Interviewer: What surface of the target does this binder cover?

Designer: A patch of strands and an adjoining loop, mixing hydrophobic and acidic side chains, on glycine cleavage system protein H from Eubacteriales. Every structure and outcome here is computed, with nothing measured in a lab.

Interviewer: The target sequence is MENNTLYSKNHIWVKTDGDLVYMGISNFAQERMKSVMFLNLEDSGSVIHQGDKFGDIESIKTVADLISPVEGIIDEVNEALIDDPDLINDGAEQCWLVKIKNASLSADLMNAETYAECKENL

The starting design, an 88-residue minibinder, is SEGLKREAAEIAVIGMKEFNYRPPSGENFTVGAVVYALQLLLNESENEELRERAARLIAAVKRAYLAMSEEEKAAMRKRFMELVEEFQ

Backbone model:
């Protein structure tokens, strides 16, 4: 089965659909932080560069910065997740956080197989 | 408000003790841990008064915290850490 999802060393998944690039946290990251409780995201219209923080997630165990592997402009923020971050706990890789337009992806993004092999050491 | 933080921490500690929940310590402390302790009371306590107080405190804490700047959120995490230690 083909898997078009790419992953960053900061545990951000990336999916391209047409002209937009979607981003979220990996299942591995969510499992490691336990229950996500709060989500903060930069607003739509924000310009982000590769390596920029575009938000943060607060769980019962930690606060984690969201580091973008994608350069571009935030086209849309998933307001439903901000209102109900618990949705992320049920399937982080089914929960996009932001959509990016005019996107340029990092050359360092990994396919799912490579990410699975190294995720615990990142 | 300081009063909200004090009440939330006090009630959260009751939940932590009753259900043997140990939040992260020090720099790893989160407001999420306080909300979780309140949720334990809401979902598991047989004391109706505590369940009602927990429900109101969860809503109030979430509303206040989500309205805060990053600097204010960091201060709130630190303040909750201090209060939880005080009430333990």
């Amino acid at each position: 089965m083909e898997n078009n999802t790419l992953y960053s060393k900061n545990h951000i998944w990336v999916k391209t659909d047409g002209d937009l690039v979607y981003m979220g946290i990996s299942n591995f990251a969510q499992e490691r932080m336990k229950s996500v409780m709060f989500l903060n995201l930069e607003d739509s219209g924000s310009v982000i560069h590769q390596g920029d923080k575009f938000g943060d997630i607060e769980s019962i165990k930690t606060v984690a910065d969201l580091i973008s592997p994608v350069e571009g402009i935030i086209d849309e923020v998933n307001e439903a997740l901000i209102d109900d971050p618990d949705l992320i706990n049920d399937g982080a890789e089914q929960c996009w956080l932001v959509k990016i337009k005019n996107a340029s992806l990092s050359a360092d993004l990994m396919n799912a197989e490579t990410y699975a092999e190294c995720k615990e050491n990142l | 408000s300081e009063g909200l933080k004090r009440e939330a921490a006090e009630i959260a500690v009751i939940g932590m003790k009753e259900f043997n929940y140990r939040p992260p310590s020090g720099e790893n402390f989160t407001v999420g841990a306080v909300v979780y302790a309140l949720q334990l009371l809401l979902n598991e306590s047989e004391n109706e008064e505590l369940r009602e107080r927990a429900a109101r405190l969860i809503a109030a804490v979430k509303r206040a915290y989500l309205a805060m700047s990053e600097e204010e959120k960091a201060a709130m995490r630190k303040r909750f850490m201090e209060l939880v230690e005080e009430f333990q």

In what direction, if any, would p.Lys62Tyr move predicted binding?

Designer: Sharply downward. Lys62, in the binder's third helix, rests against the target's Phe38. With tyrosine there is no reliable model of the complex. Pairing aromatic rings sounds attractive, but this spot may need a slender, flexible side chain.

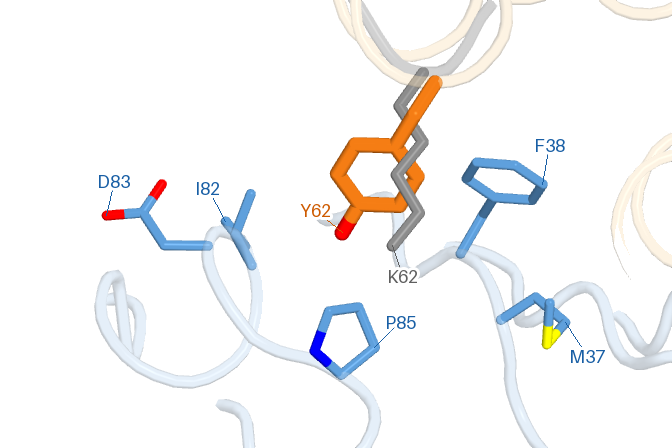
The p.Lys62Tyr site near target Met37, Phe38, Ile82, Asp83 and Pro85, with the old side chain gray, the new one orange and target residues blue. Dashes in these pictures mark polar contacts in a single prediction; the text goes by what most predictions agree on, which may be fewer bonds.

Interviewer: Hypothetically, would p.Asn20Glu make binding worse or better?

Designer: Neither, by prediction. Binder position 20 is in a loop, and neither residue keeps a steady contact with the target, so the added charge probably has nothing to act on.

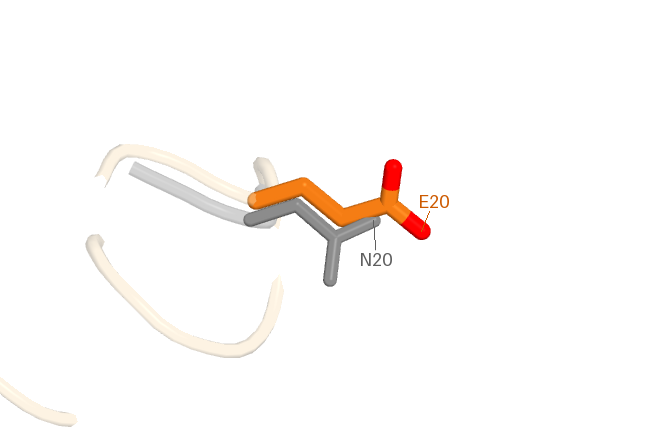
The p.Asn20Glu site, with no target residue near enough to draw.

Interviewer: Can I order p.Arg77Tyr without worrying about losing binding?

Designer: No, predicted binding drops steeply. Arg77, in the binder's fourth helix, forms a salt bridge with the target's Glu58 and lies against its Val63. Tyrosine cannot supply that positive charge, which may be why the variant has no dependable placement.

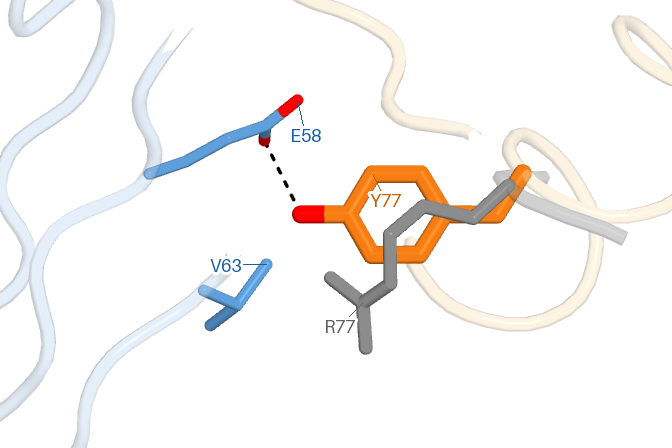
The p.Arg77Tyr site with target Glu58 and Val63.

Interviewer: Does p.Tyr65Lys retain less affinity than the best design so far?

Designer: Yes, far less in the prediction. Tyr65, in the binder's third helix, packs against the target's Phe38 and Glu58 and hydrogen-bonds to the latter. Lysine could in principle pair with that glutamate, but it has no ring, and no convincing complex emerges.

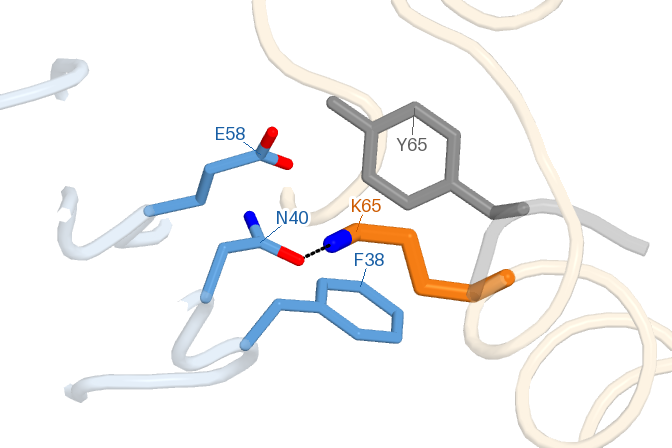
The p.Tyr65Lys site with target Phe38, Asn40 and Glu58.

Interviewer: Which way, if any, would p.Arg77Gln move binding?

Designer: Far downward, as modelled, with the binder's position left uncertain. Glutamine can hydrogen-bond, but it is shorter than arginine and neutral. Together with tyrosine, it suggests that polarity cannot replace the salt bridge to the target's Glu58.

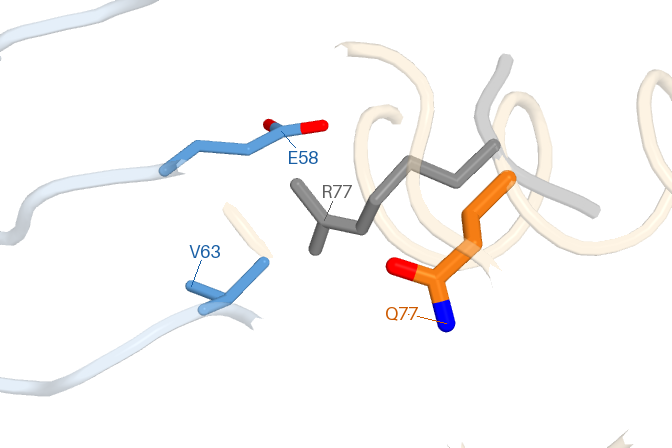
The p.Arg77Gln site with target Glu58 and Val63.

Interviewer: Would p.Ala33Trp make this a worse binder or a better one?

Designer: Neither, in the prediction. Ala33, in the binder's second helix, only grazes the target's Ser59 and Ile60, and so does tryptophan. The added bulk apparently finds nothing to fill.

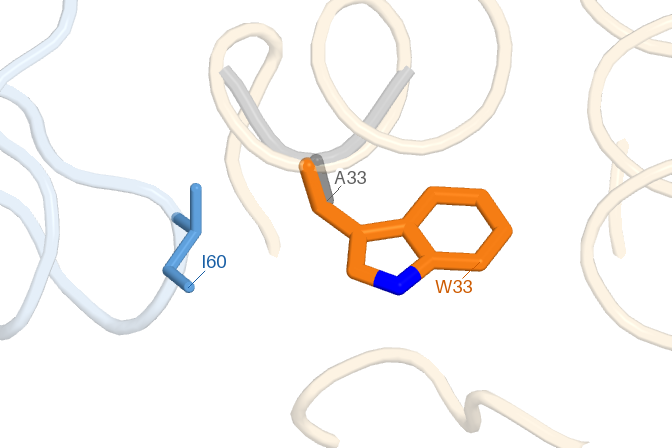
The p.Ala33Trp site with target Ile60.

Interviewer: Could I order p.Lys62Leu and count on keeping binding?

Designer: No, binding is expected to fall a long way. Leucine might seem a natural partner for the target's Phe38, yet like tyrosine it gives no trustworthy complex. I infer that lysine's flexibility or charge matters, perhaps because the target's Asp83 is nearby.

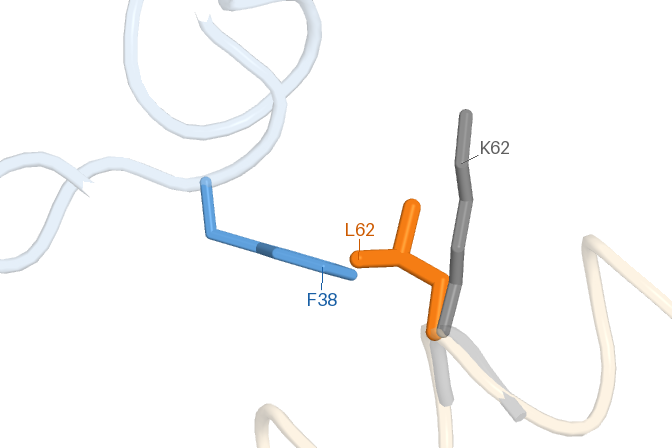
The p.Lys62Leu variant laid onto the earlier design's pose, with target Phe38.

Interviewer: Does p.Ala33Val hold less affinity than the best design so far?

Designer: Yes, it is predicted to hold less, and its placement is unreliable. Alanine's faint contacts with the target's Ser59 and Ile60 don't explain that, and neither does size, since tryptophan is tolerated. Valine branches close to the backbone, which may unsettle the helix.

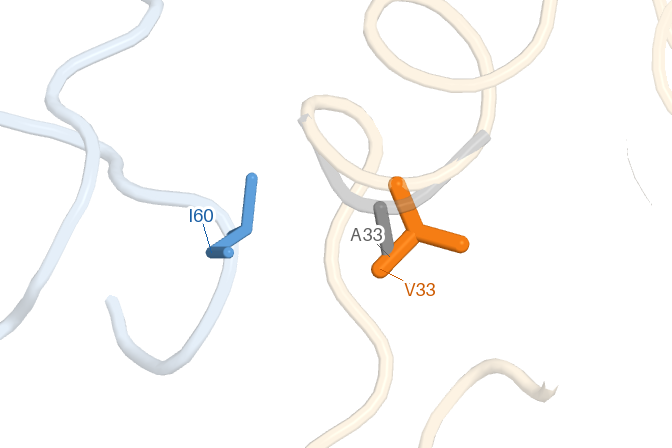
The p.Ala33Val site with target Ile60.

Interviewer: Where would p.Tyr65Arg move binding, if anywhere?

Designer: Steeply downward in the prediction, without a settled binding position. Arginine has a flat end and donates hydrogen bonds, but it apparently cannot reproduce tyrosine's fit against the target's Phe38 and Glu58.

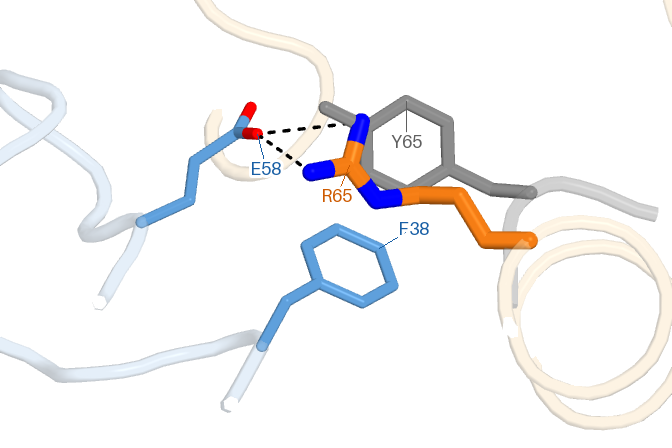
The p.Tyr65Arg site with target Phe38 and Glu58.

Interviewer: Suppose we take p.Val35Ile. Worse or better?

Designer: About the same, as computed. Val35, in the binder's second helix, touches the target's Met37 and Phe38, while isoleucine keeps only Met37. Either branched hydrophobic residue seems to serve, so valine stays.

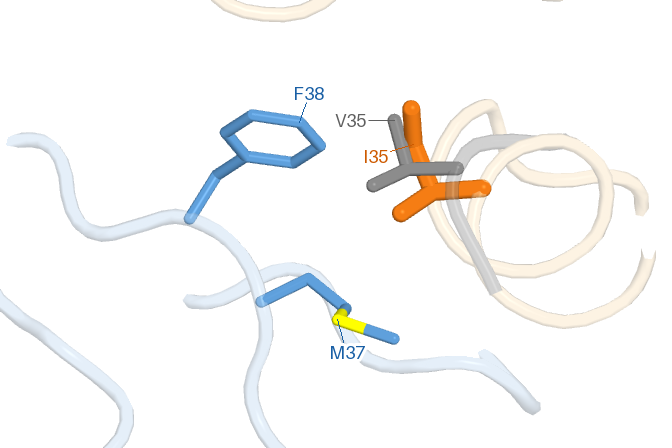
The p.Val35Ile site with target Met37 and Phe38.

Interviewer: Can I order p.Tyr65Leu without risking binding?

Designer: No, the prediction is much weaker binding and no credible complex. Leucine is hydrophobic but cannot hydrogen-bond to the target's Glu58. Alongside lysine and arginine, this suggests the position needs tyrosine's combination of ring and hydroxyl.

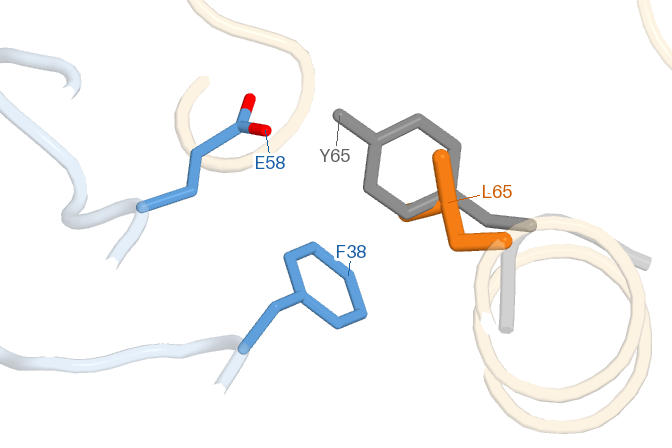
The p.Tyr65Leu site with target Phe38 and Glu58.

Interviewer: Does p.Asn28Glu retain less affinity than the best design so far?

Designer: Yes, modelled affinity is lower. Asn28, in a binder loop, brushes the target's Lys61 and Thr62. Glutamate brushes only Lys61 and forms no salt bridge with it. Such light contacts don't account for the drop.

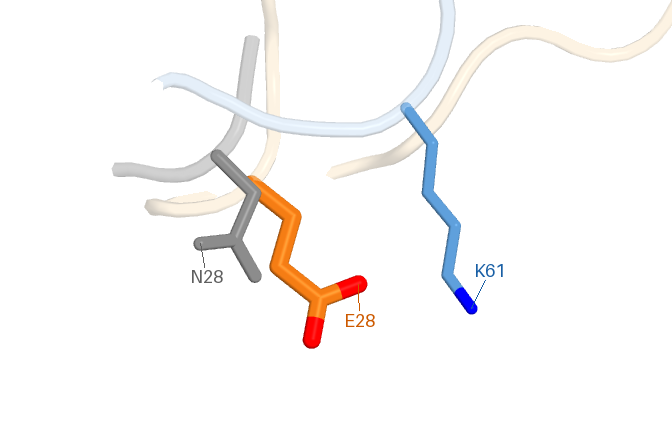
The p.Asn28Glu site with target Lys61.

Interviewer: In what direction, if any, would p.Leu66Lys move binding?

Designer: Sharply upward, by prediction. Leu66, in the binder's third helix, sits against the target's Phe38. Lysine instead forms a salt bridge with Asp83, on a target helix. Elsewhere, binder Tyr36 gains packing with target Met37, binder Tyr65 a hydrogen bond to target Asn40, and binder Arg77 packing with target Glu58. A positive charge probably suits this acidic edge and helps seat the binder. This becomes the best design so far.

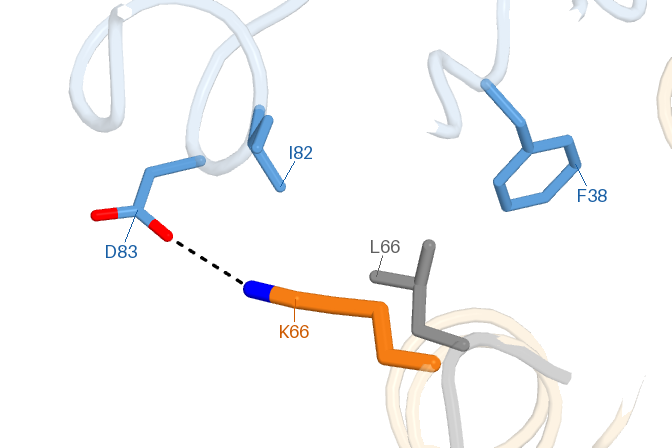
The p.Leu66Lys site with target Phe38, Ile82 and Asp83.

Interviewer: On that design, would p.Gly32Ala make binding worse or better?

Designer: Better, as modelled. Gly32, in the binder's second helix, offers only a backbone hydrogen bond to the target's Glu58. Alanine keeps it and nestles among the target's Met37, Phe38, Glu58, Ser59 and Ile60. Its methyl group probably fills a small hollow, and alanine also favors helices.

Binder Lys62 gains contact with target Met37, while binder Val35, Tyr36 and Tyr65 lose their contacts with target Phe38, Met37 and Asn40, respectively. The mutation carries forward with Lys66.

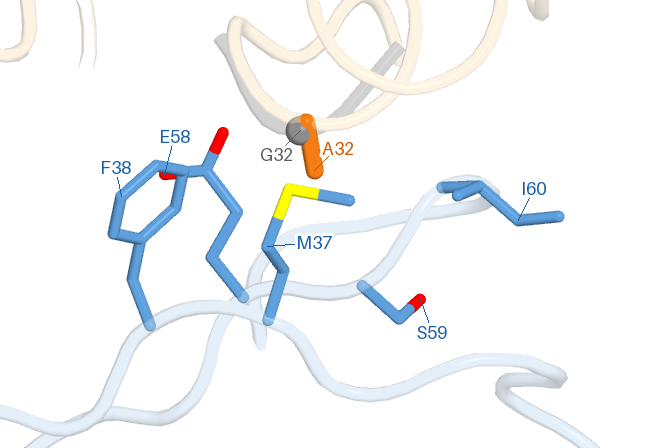
The p.Gly32Ala site with target Met37, Phe38, Glu58, Ser59 and Ile60.

Interviewer: Can I add p.Lys73Arg without worrying about losing binding?

Designer: Yes, binding is predicted to improve. Lys73, in the binder's fourth helix, hydrogen-bonds to the target's Asn40 in the starting design but scarcely reaches it in the best design so far. Arginine packs against Asn40, hydrogen-bonds to it and forms a salt bridge with the target's Asp56. Its longer reach and broad charged end likely let it serve both partners. It is kept too.

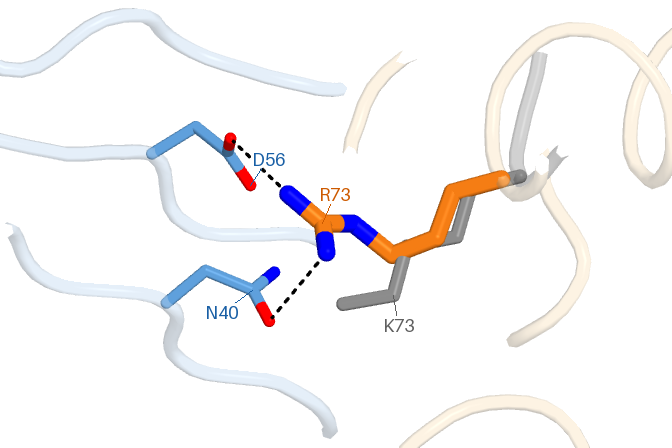
The p.Lys73Arg site with target Asn40 and Asp56.

Interviewer: Does p.Arg73Phe retain less affinity than the best design so far?

Designer: Yes, less in this round's prediction. Phenylalanine gives up the target's Asn40 and Asp56 and leans on its Phe38. Binder Val35 regains target Phe38, binder Tyr65 hydrogen-bonds to the backbone of target Leu39, and binder Lys66 packs against target Asp83. However, binder Pro24 loses target Ile60, and binder Lys62 loses target Met37 and Phe38. The new contacts apparently cannot repay those losses, so arginine stays.

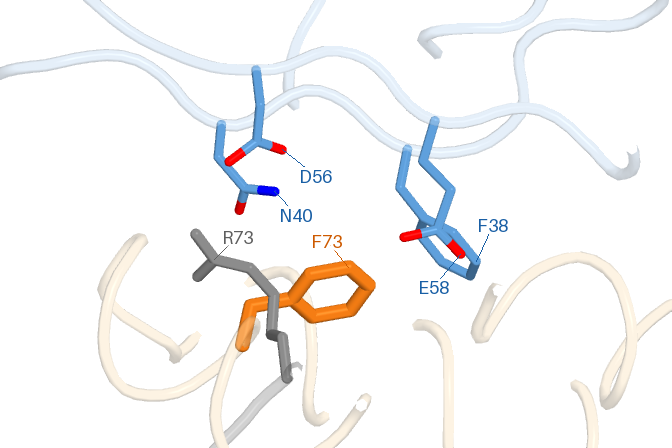
The p.Arg73Phe site with target Phe38, Asn40, Asp56 and Glu58.

Interviewer: Which design comes out best overall?

Designer: The one carrying p.Gly32Ala+p.Leu66Lys+p.Lys73Arg, predicted to bind far better than the start, with a confidently modelled interface. Its sequence is SEGLKREAAEIAVIGMKEFNYRPPSGENFTVAAVVYALQLLLNESENEELRERAARLIAAVKRAYKAMSEEERAAMRKRFMELVEEFQ

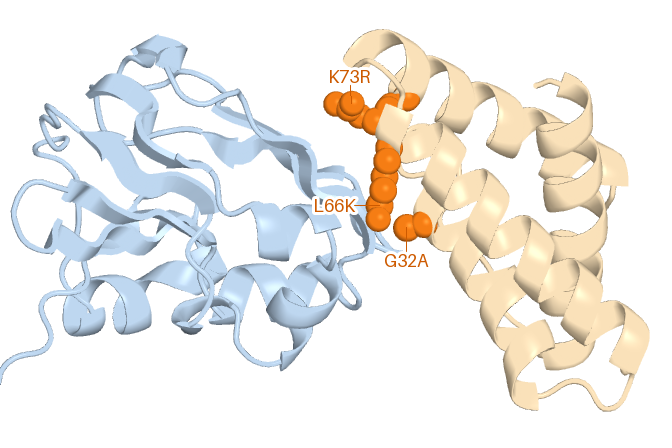
The whole final complex, with the target pale blue, the binder pale orange and side chains that differ from the start as orange spheres.

Interviewer: What does this target want from a binder?

Designer: The predictions favor close packing around the target's Met37, Phe38 and Ile60, with positive charges facing its acidic residues. On the binder, Thr30, Val31 and Ala32 hydrogen-bond along the target strand carrying Glu58 and Ser59. Alanine is preferred to glycine at 32, and valine or isoleucine serves at 35, while Pro24 and Tyr36 cover target Ile60.

They also favor the binder's flexible Lys62 against target Phe38, its Tyr65 for both ring and hydroxyl, and its long, charged Arg73 and Arg77 for target Asp56 and Glu58, respectively. Lysine is preferred to leucine at binder position 66, although its salt bridge with target Asp83 is absent from the final model, so that explanation remains tentative.

They argue against replacing binder Tyr65, removing the charge at 62, 73 or 77, and placing valine at 33 or glutamate at 28. Above all, they discourage swapping the binder's positive residues for hydrophobic ones just because the target's Phe38 is close.